Designing an antibody Fv against a DUF5082 domain-containing protein

An arginine projects from a helical face of the target, a DUF5082 domain-containing protein from Bacillaceae, and meets both chains of the starting antibody Fv. All structures and outcomes described here are computed, and none has been tested by experiment.

Target sequence: MTRAHLQQQYNSMHQQVLSCQAESRSLEEQLEFVREKKEELKSLKNDFKTNKQDATLVDLSISIMQWRGSNYGLYHDEYIRDLVNDKYAKLINDIDHNLDALVTEERRLENKLLDNQGLIGRLRQGLNWITSEIEKLAN

Starting Fv: VH: EVKLVESGGGLVQPGGSLTLSCATSGFSFEYHVMYWVRQTPEKRLEWVAYIQEFENEKYYSDAVKGRFTISRDNAKNTLFLQMSRLKSEDTAVYYCAREGNFAMDYWGQGTSVTVSS VL: DVVMTQTPLSLPVSLGDQASISCRSSQSLLQSDGETYLHWYLQKPGQSPKLLIYKVSNRASGVPDRFSGSGSGTDFTLKISRVEAEDLGVYFCSQTNVNYLTTFGGGTKLEIK

Residues are numbered sequentially along each chain, without an antibody numbering scheme. The arginine is target Arg124. Each round alters the working design, meaning the best one so far, and is compared with it.

Round 1. Heavy-chain Phe27→Ile/Phe54→Tyr accompany light-chain Glu35→Asp/Val98→Ile. Phe27 and Glu35 only graze target Glu135 and Gln125, respectively, while Phe54 rests on target Tyr10 and Val98 on target Gln117 and Ile120. With these changes, the predicted association deteriorates sharply. The variant cannot be placed reliably on the target, and no single change can be blamed. The starting design stays.

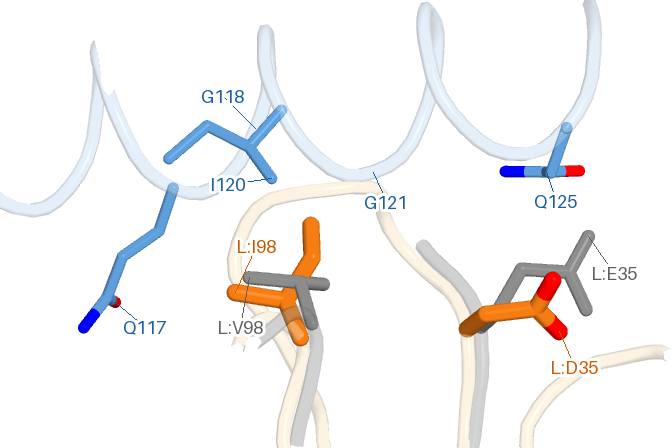
Light-chain Val98→Ile/Glu35→Asp overlaid on the earlier pose near target Gln117, Ile120 and Gln125, with old side chains gray, new ones orange and target residues blue. Each close-up shows one of several predicted models, with close polar atoms joined by dashes; the description keeps to bonds found in a majority of the models.

Round 2. Heavy-chain Tyr31→Phe/Gln52→Tyr/Phe102→Gln are combined with light-chain Val98→Gln. Tyr31 hydrogen-bonds to target Gln7 and lies against Tyr10, Thr131 and Ile134. Gln52 hydrogen-bonds to target Gln21, Phe102 covers target Arg124, and Val98 touches target Gln117 and Ile120. This variant is predicted to bind far less tightly, with no dependable pose, and is dropped. Altering polar and nonpolar contacts together may remove too much at once.

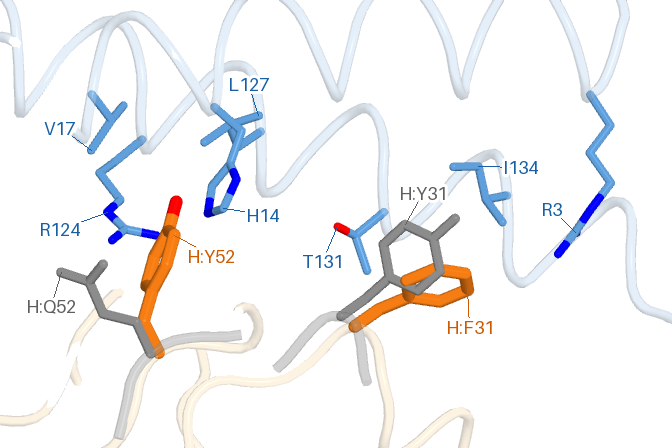
Heavy-chain Tyr31→Phe/Gln52→Tyr overlaid on the earlier pose, with target residues including His14, Arg124, Thr131 and Ile134.

Round 3. The changes are heavy-chain Ser28→Asp/Gln52→Tyr/Phe54→Tyr/Asn56→Asp. Ser28 touches target Glu135 and hydrogen-bonds to it through the backbone, while the other three, all in CDR-H2, meet target Gln21, Tyr10 and Leu18, respectively. The set leaves the Fv a much weaker predicted binder and is discarded. No trustworthy pose emerges. The larger tyrosines might crowd CDR-H2, but their effects are not isolated.

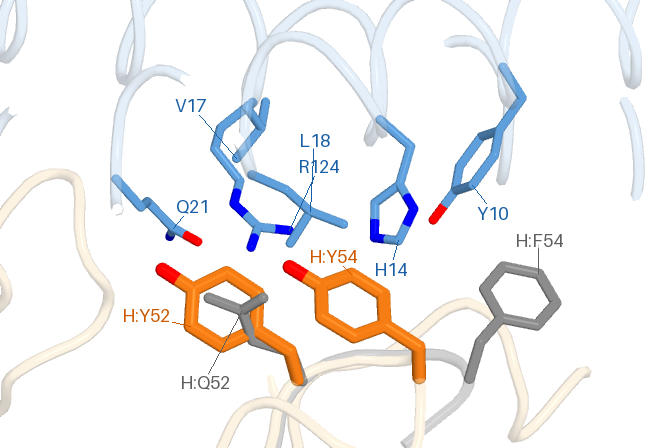
Heavy-chain Phe54→Tyr/Gln52→Tyr overlaid on the earlier pose near target Tyr10, His14, Leu18 and Gln21.

Round 4. Heavy-chain Ser28→Asp replaces the CDR-H1 serine whose backbone hydrogen-bonds to target Glu135. Taken on its own, it appears to disfavor binding in the model and is not kept. The aspartate forms a salt bridge with target Arg3 but loses the Glu135 contacts. In this setting, the new ion pair may not repay the cost of placing a negative charge near a glutamate.

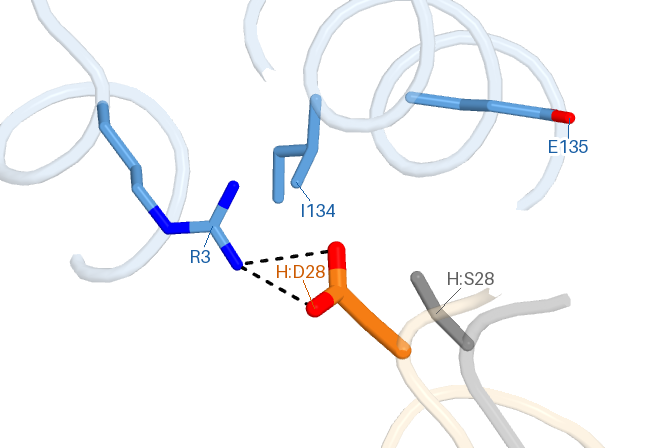
Heavy-chain Ser28→Asp with target Arg3, Ile134 and Glu135.

Round 5. Light-chain Asp33→Asn alters a CDR-L1 residue that lies against target Gly118 and Gly121 and hydrogen-bonds to Gln125. Introduced into the working design, it produces a large loss in predicted binding, so the aspartate stays. The variant has no reliable pose. Because the two side chains are almost the same size, the loss probably reflects the missing charge or the exchange of a hydrogen-bond acceptor for a donor.

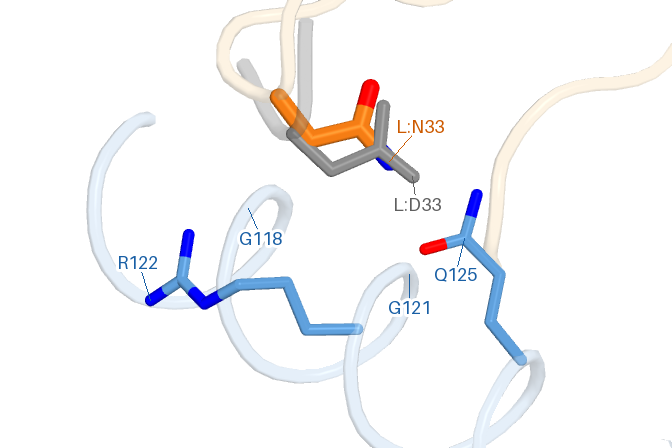
Light-chain Asp33→Asn with target Gly118, Gly121, Arg122 and Gln125.

Round 6. Light-chain Ser32→Ala removes a hydroxyl from a residue that touches target Leu114 and hydrogen-bonds to the backbone at Leu114 and Gly118. Predicted binding goes up, and the variant becomes the working design. Ala32 gives up the hydrogen bonds and nestles against target Leu114 and Gln117. A helical backbone already satisfies much of its own hydrogen bonding, so a methyl group that is easy to bury may suit this spot better.

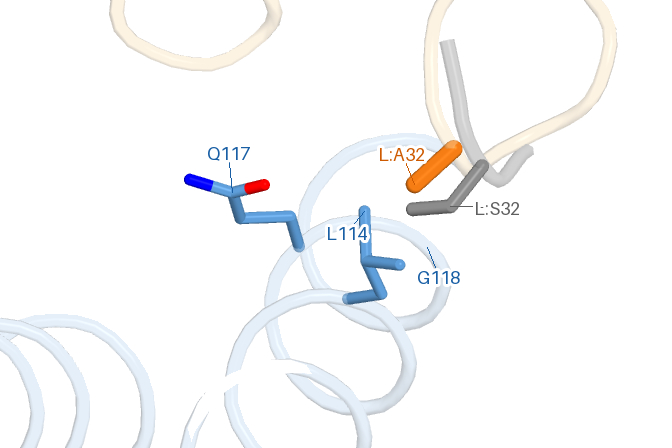
Light-chain Ser32→Ala with target Leu114, Gln117 and Gly118.

Round 7. Heavy-chain Glu53→Tyr replaces a CDR-H2 residue that forms a salt bridge with target Arg124, hydrogen-bonds to Tyr10 and contacts both Tyr10 and His14. The computed association deteriorates greatly, and the glutamate is retained. No credible pose remains. A bulky neutral ring cannot form the ion pair and may fit poorly among these target side chains.

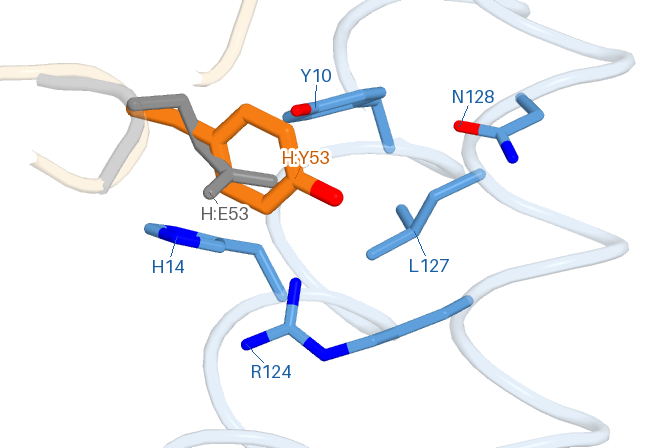
Heavy-chain Glu53→Tyr overlaid on the earlier pose near target Tyr10, His14 and Arg124.

Round 8. Heavy-chain Phe54→Tyr joins light-chain Ala32→Ser/Asp33→Asn/Val98→Ile. Phe54 rests on target Tyr10, Ala32 on target Leu114 and Gln117, and Asp33 on the target glycines while bonding to Gln125. Val98 now touches target Gln117, Ile120 and Gly121, with a backbone hydrogen bond to Arg124. The variant is expected to bind far less tightly and is set aside, lacking a dependable pose. Asp33→Asn alone did similar damage, so little can be inferred about the changes at 54 and 98.

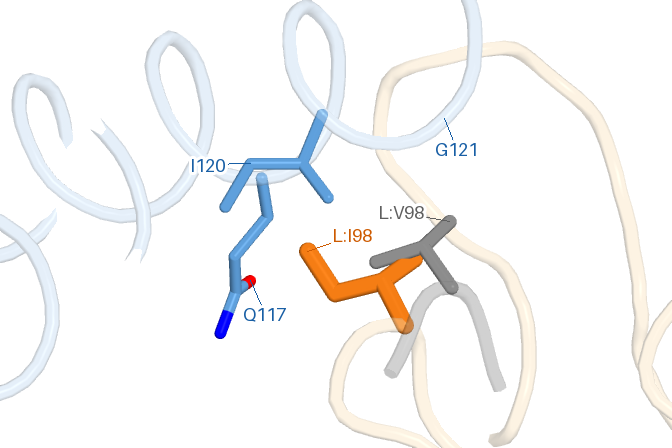
Light-chain Val98→Ile with target Gln117, Ile120 and Gly121.

Round 9. Heavy-chain Tyr31→Glu exchanges the CDR-H1 residue that hydrogen-bonds to target Gln7 and lies against Tyr10, Thr131 and Ile134. This leaves a far weaker predicted binder, which is not pursued. Its position on the target is uncertain. Glutamate probably cannot replace the ring's broad contact and would bring a charge onto a partly nonpolar patch.

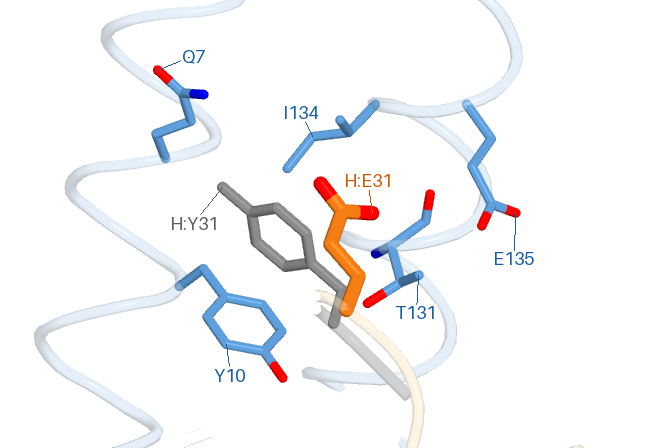
Heavy-chain Tyr31→Glu overlaid on the earlier pose near target Gln7, Tyr10, Thr131 and Ile134.

Round 10. Light-chain Tyr37→Trp changes a CDR-L1 residue that hydrogen-bonds to target Gln125. By itself, it appears to disfavor predicted binding, and the tyrosine stays. Trp37 leans against Gln125 without the hydrogen bond, suggesting that a well-placed hydroxyl is worth more here than a larger ring.

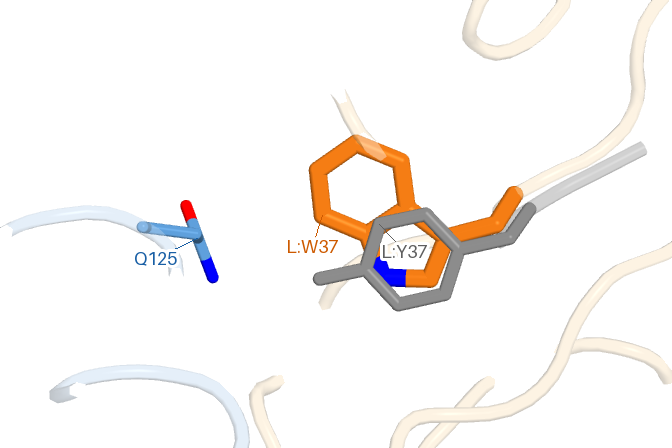
Light-chain Tyr37→Trp with target Gln125.

Round 11. Heavy-chain Glu99→Leu replaces a CDR-H3 residue that only brushes target Asn128. It produces a gain in predicted binding and enters the working design. Leu99 makes no lasting contact with the target, so the contacts do not explain the gain. Removing a poorly paired charge or steadying the loop are possible reasons.

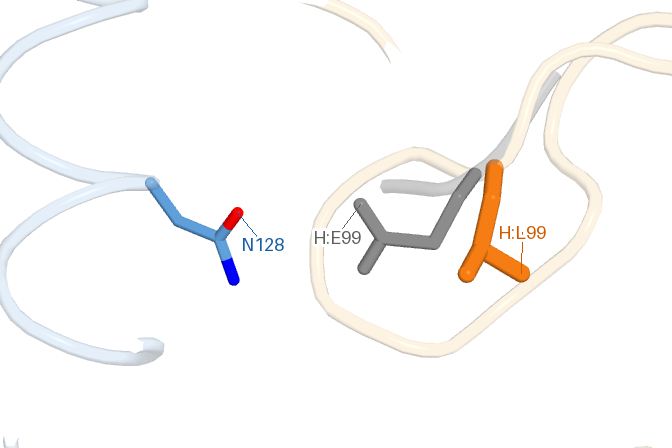
Heavy-chain Glu99→Leu with target Asn128.

Round 12. The changes are heavy-chain Ser28→Asp/Glu55→Asp/Asn56→Asp/Gly100→Gln. Ser28 contacts target Glu135 and Asn56 touches target Leu18, whereas Glu55 and Gly100 have no persistent partner. Predicted binding rises, and all four are carried forward. Gln100 hydrogen-bonds to target Thr131, Ser132 and the backbone of Asn128. Asp56 keeps the Leu18 contact and adds a hydrogen bond to target His14, Asp28 pairs with target Arg3, and Asp55 remains unengaged. Elsewhere, heavy-chain Arg98 gains a salt bridge with target Glu135, while heavy-chain His32 lets go of Thr131 and Glu135. Heavy-chain Tyr31 leaves target Ile134, settles against Gln7 and forms a backbone hydrogen bond to Tyr10. The new polar network plausibly underlies the gain, but no one change can claim it, and Ser28→Asp was unfavorable alone in round 4.

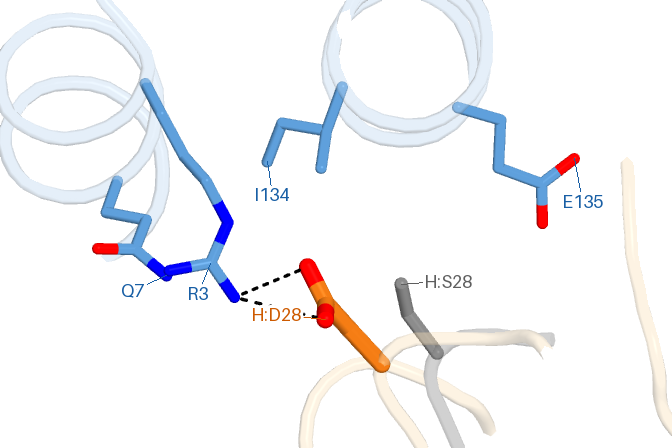
Heavy-chain Ser28→Asp with target Arg3, Gln7, Ile134 and Glu135.

Round 13. Heavy-chain Tyr31→Trp enlarges the residue now resting on target Gln7 and Tyr10, with its backbone bonded to Tyr10. The modelled association deteriorates, and the working design is unchanged. Trp31 keeps these contacts and also reaches target Ile134, so the contacts do not account for the loss. Together with round 9, this suggests a preference for a ring of tyrosine's size.

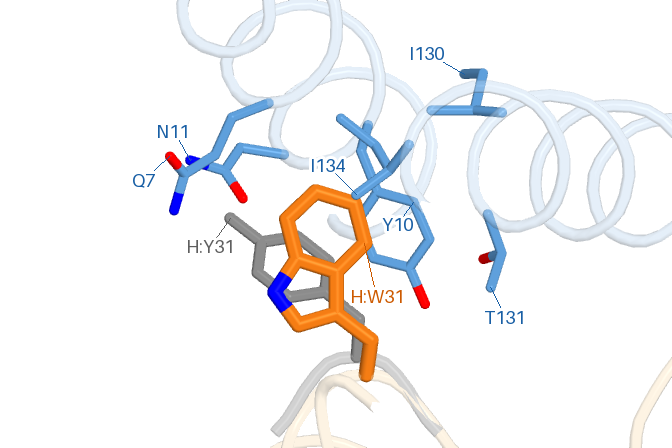
Heavy-chain Tyr31→Trp with target residues including Gln7, Tyr10, Thr131 and Ile134.

Round 14. Heavy-chain Phe102→Ile replaces the CDR-H3 ring lying against target Arg124 and Gln125. The variant is predicted to bind much less tightly and is not kept. Ile102 merely skims target Asn128. Light-chain Tyr100 gains a hydrogen bond to Arg124 but loses its bond to Asn128, as does the backbone of heavy-chain Asn101, and light-chain Tyr37 loses its bond to Gln125. A flat ring probably covers the arginine and supports neighboring loops in a way a branched side chain cannot.

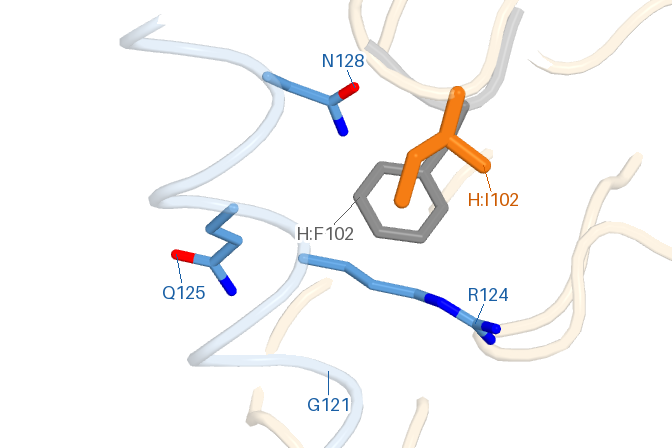
Heavy-chain Phe102→Ile with target Gly121, Arg124, Gln125 and Asn128.

The best design is the product of round 12, carrying heavy-chain Ser28→Asp/Glu55→Asp/Asn56→Asp/Glu99→Leu/Gly100→Gln and light-chain Ser32→Ala. Its interface is modelled with confidence, and its predicted binding is far better than that of the starting Fv.

Final Fv: VH: EVKLVESGGGLVQPGGSLTLSCATSGFDFEYHVMYWVRQTPEKRLEWVAYIQEFDDEKYYSDAVKGRFTISRDNAKNTLFLQMSRLKSEDTAVYYCARLQNFAMDYWGQGTSVTVSS VL: DVVMTQTPLSLPVSLGDQASISCRSSQSLLQADGETYLHWYLQKPGQSPKLLIYKVSNRASGVPDRFSGSGSGTDFTLKISRVEAEDLGVYFCSQTNVNYLTTFGGGTKLEIK

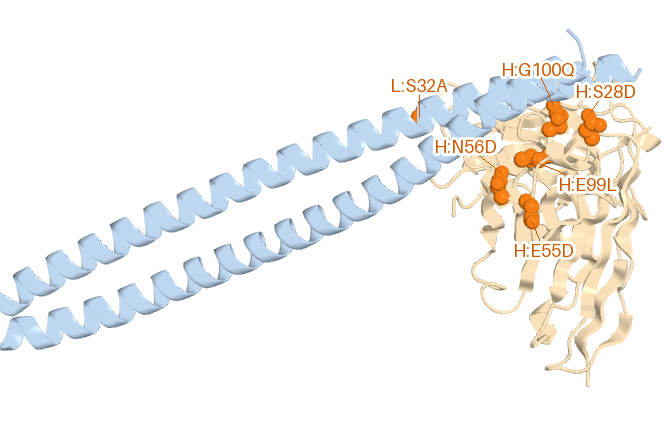
The whole final complex, with the target pale blue, the binder pale orange and side chains that differ from the start as orange spheres.

Against this target, the predictions favor an aromatic ring at heavy-chain 102 over target Arg124 and Gln125, with light-chain Asp33 and Tyr37 hydrogen-bonding to Gln125. Around target Tyr10, they favor tyrosine at heavy-chain 31 and glutamate at heavy-chain 53. Small, nonpolar alanine suits light-chain 32 beside target Leu114, and leucine is preferred to glutamate at heavy-chain 99. Heavy-chain Gln100, Asp56 and Asp28 supply polar contacts with target Thr131 and Ser132, His14, and Arg3, respectively, although they are supported only as a group with Asp55. The predictions argue against neutralizing light-chain Asp33, putting tyrosine at heavy-chain 53, removing the ring at heavy-chain 31 or 102, and enlarging heavy-chain Tyr31 or light-chain Tyr37 to tryptophan.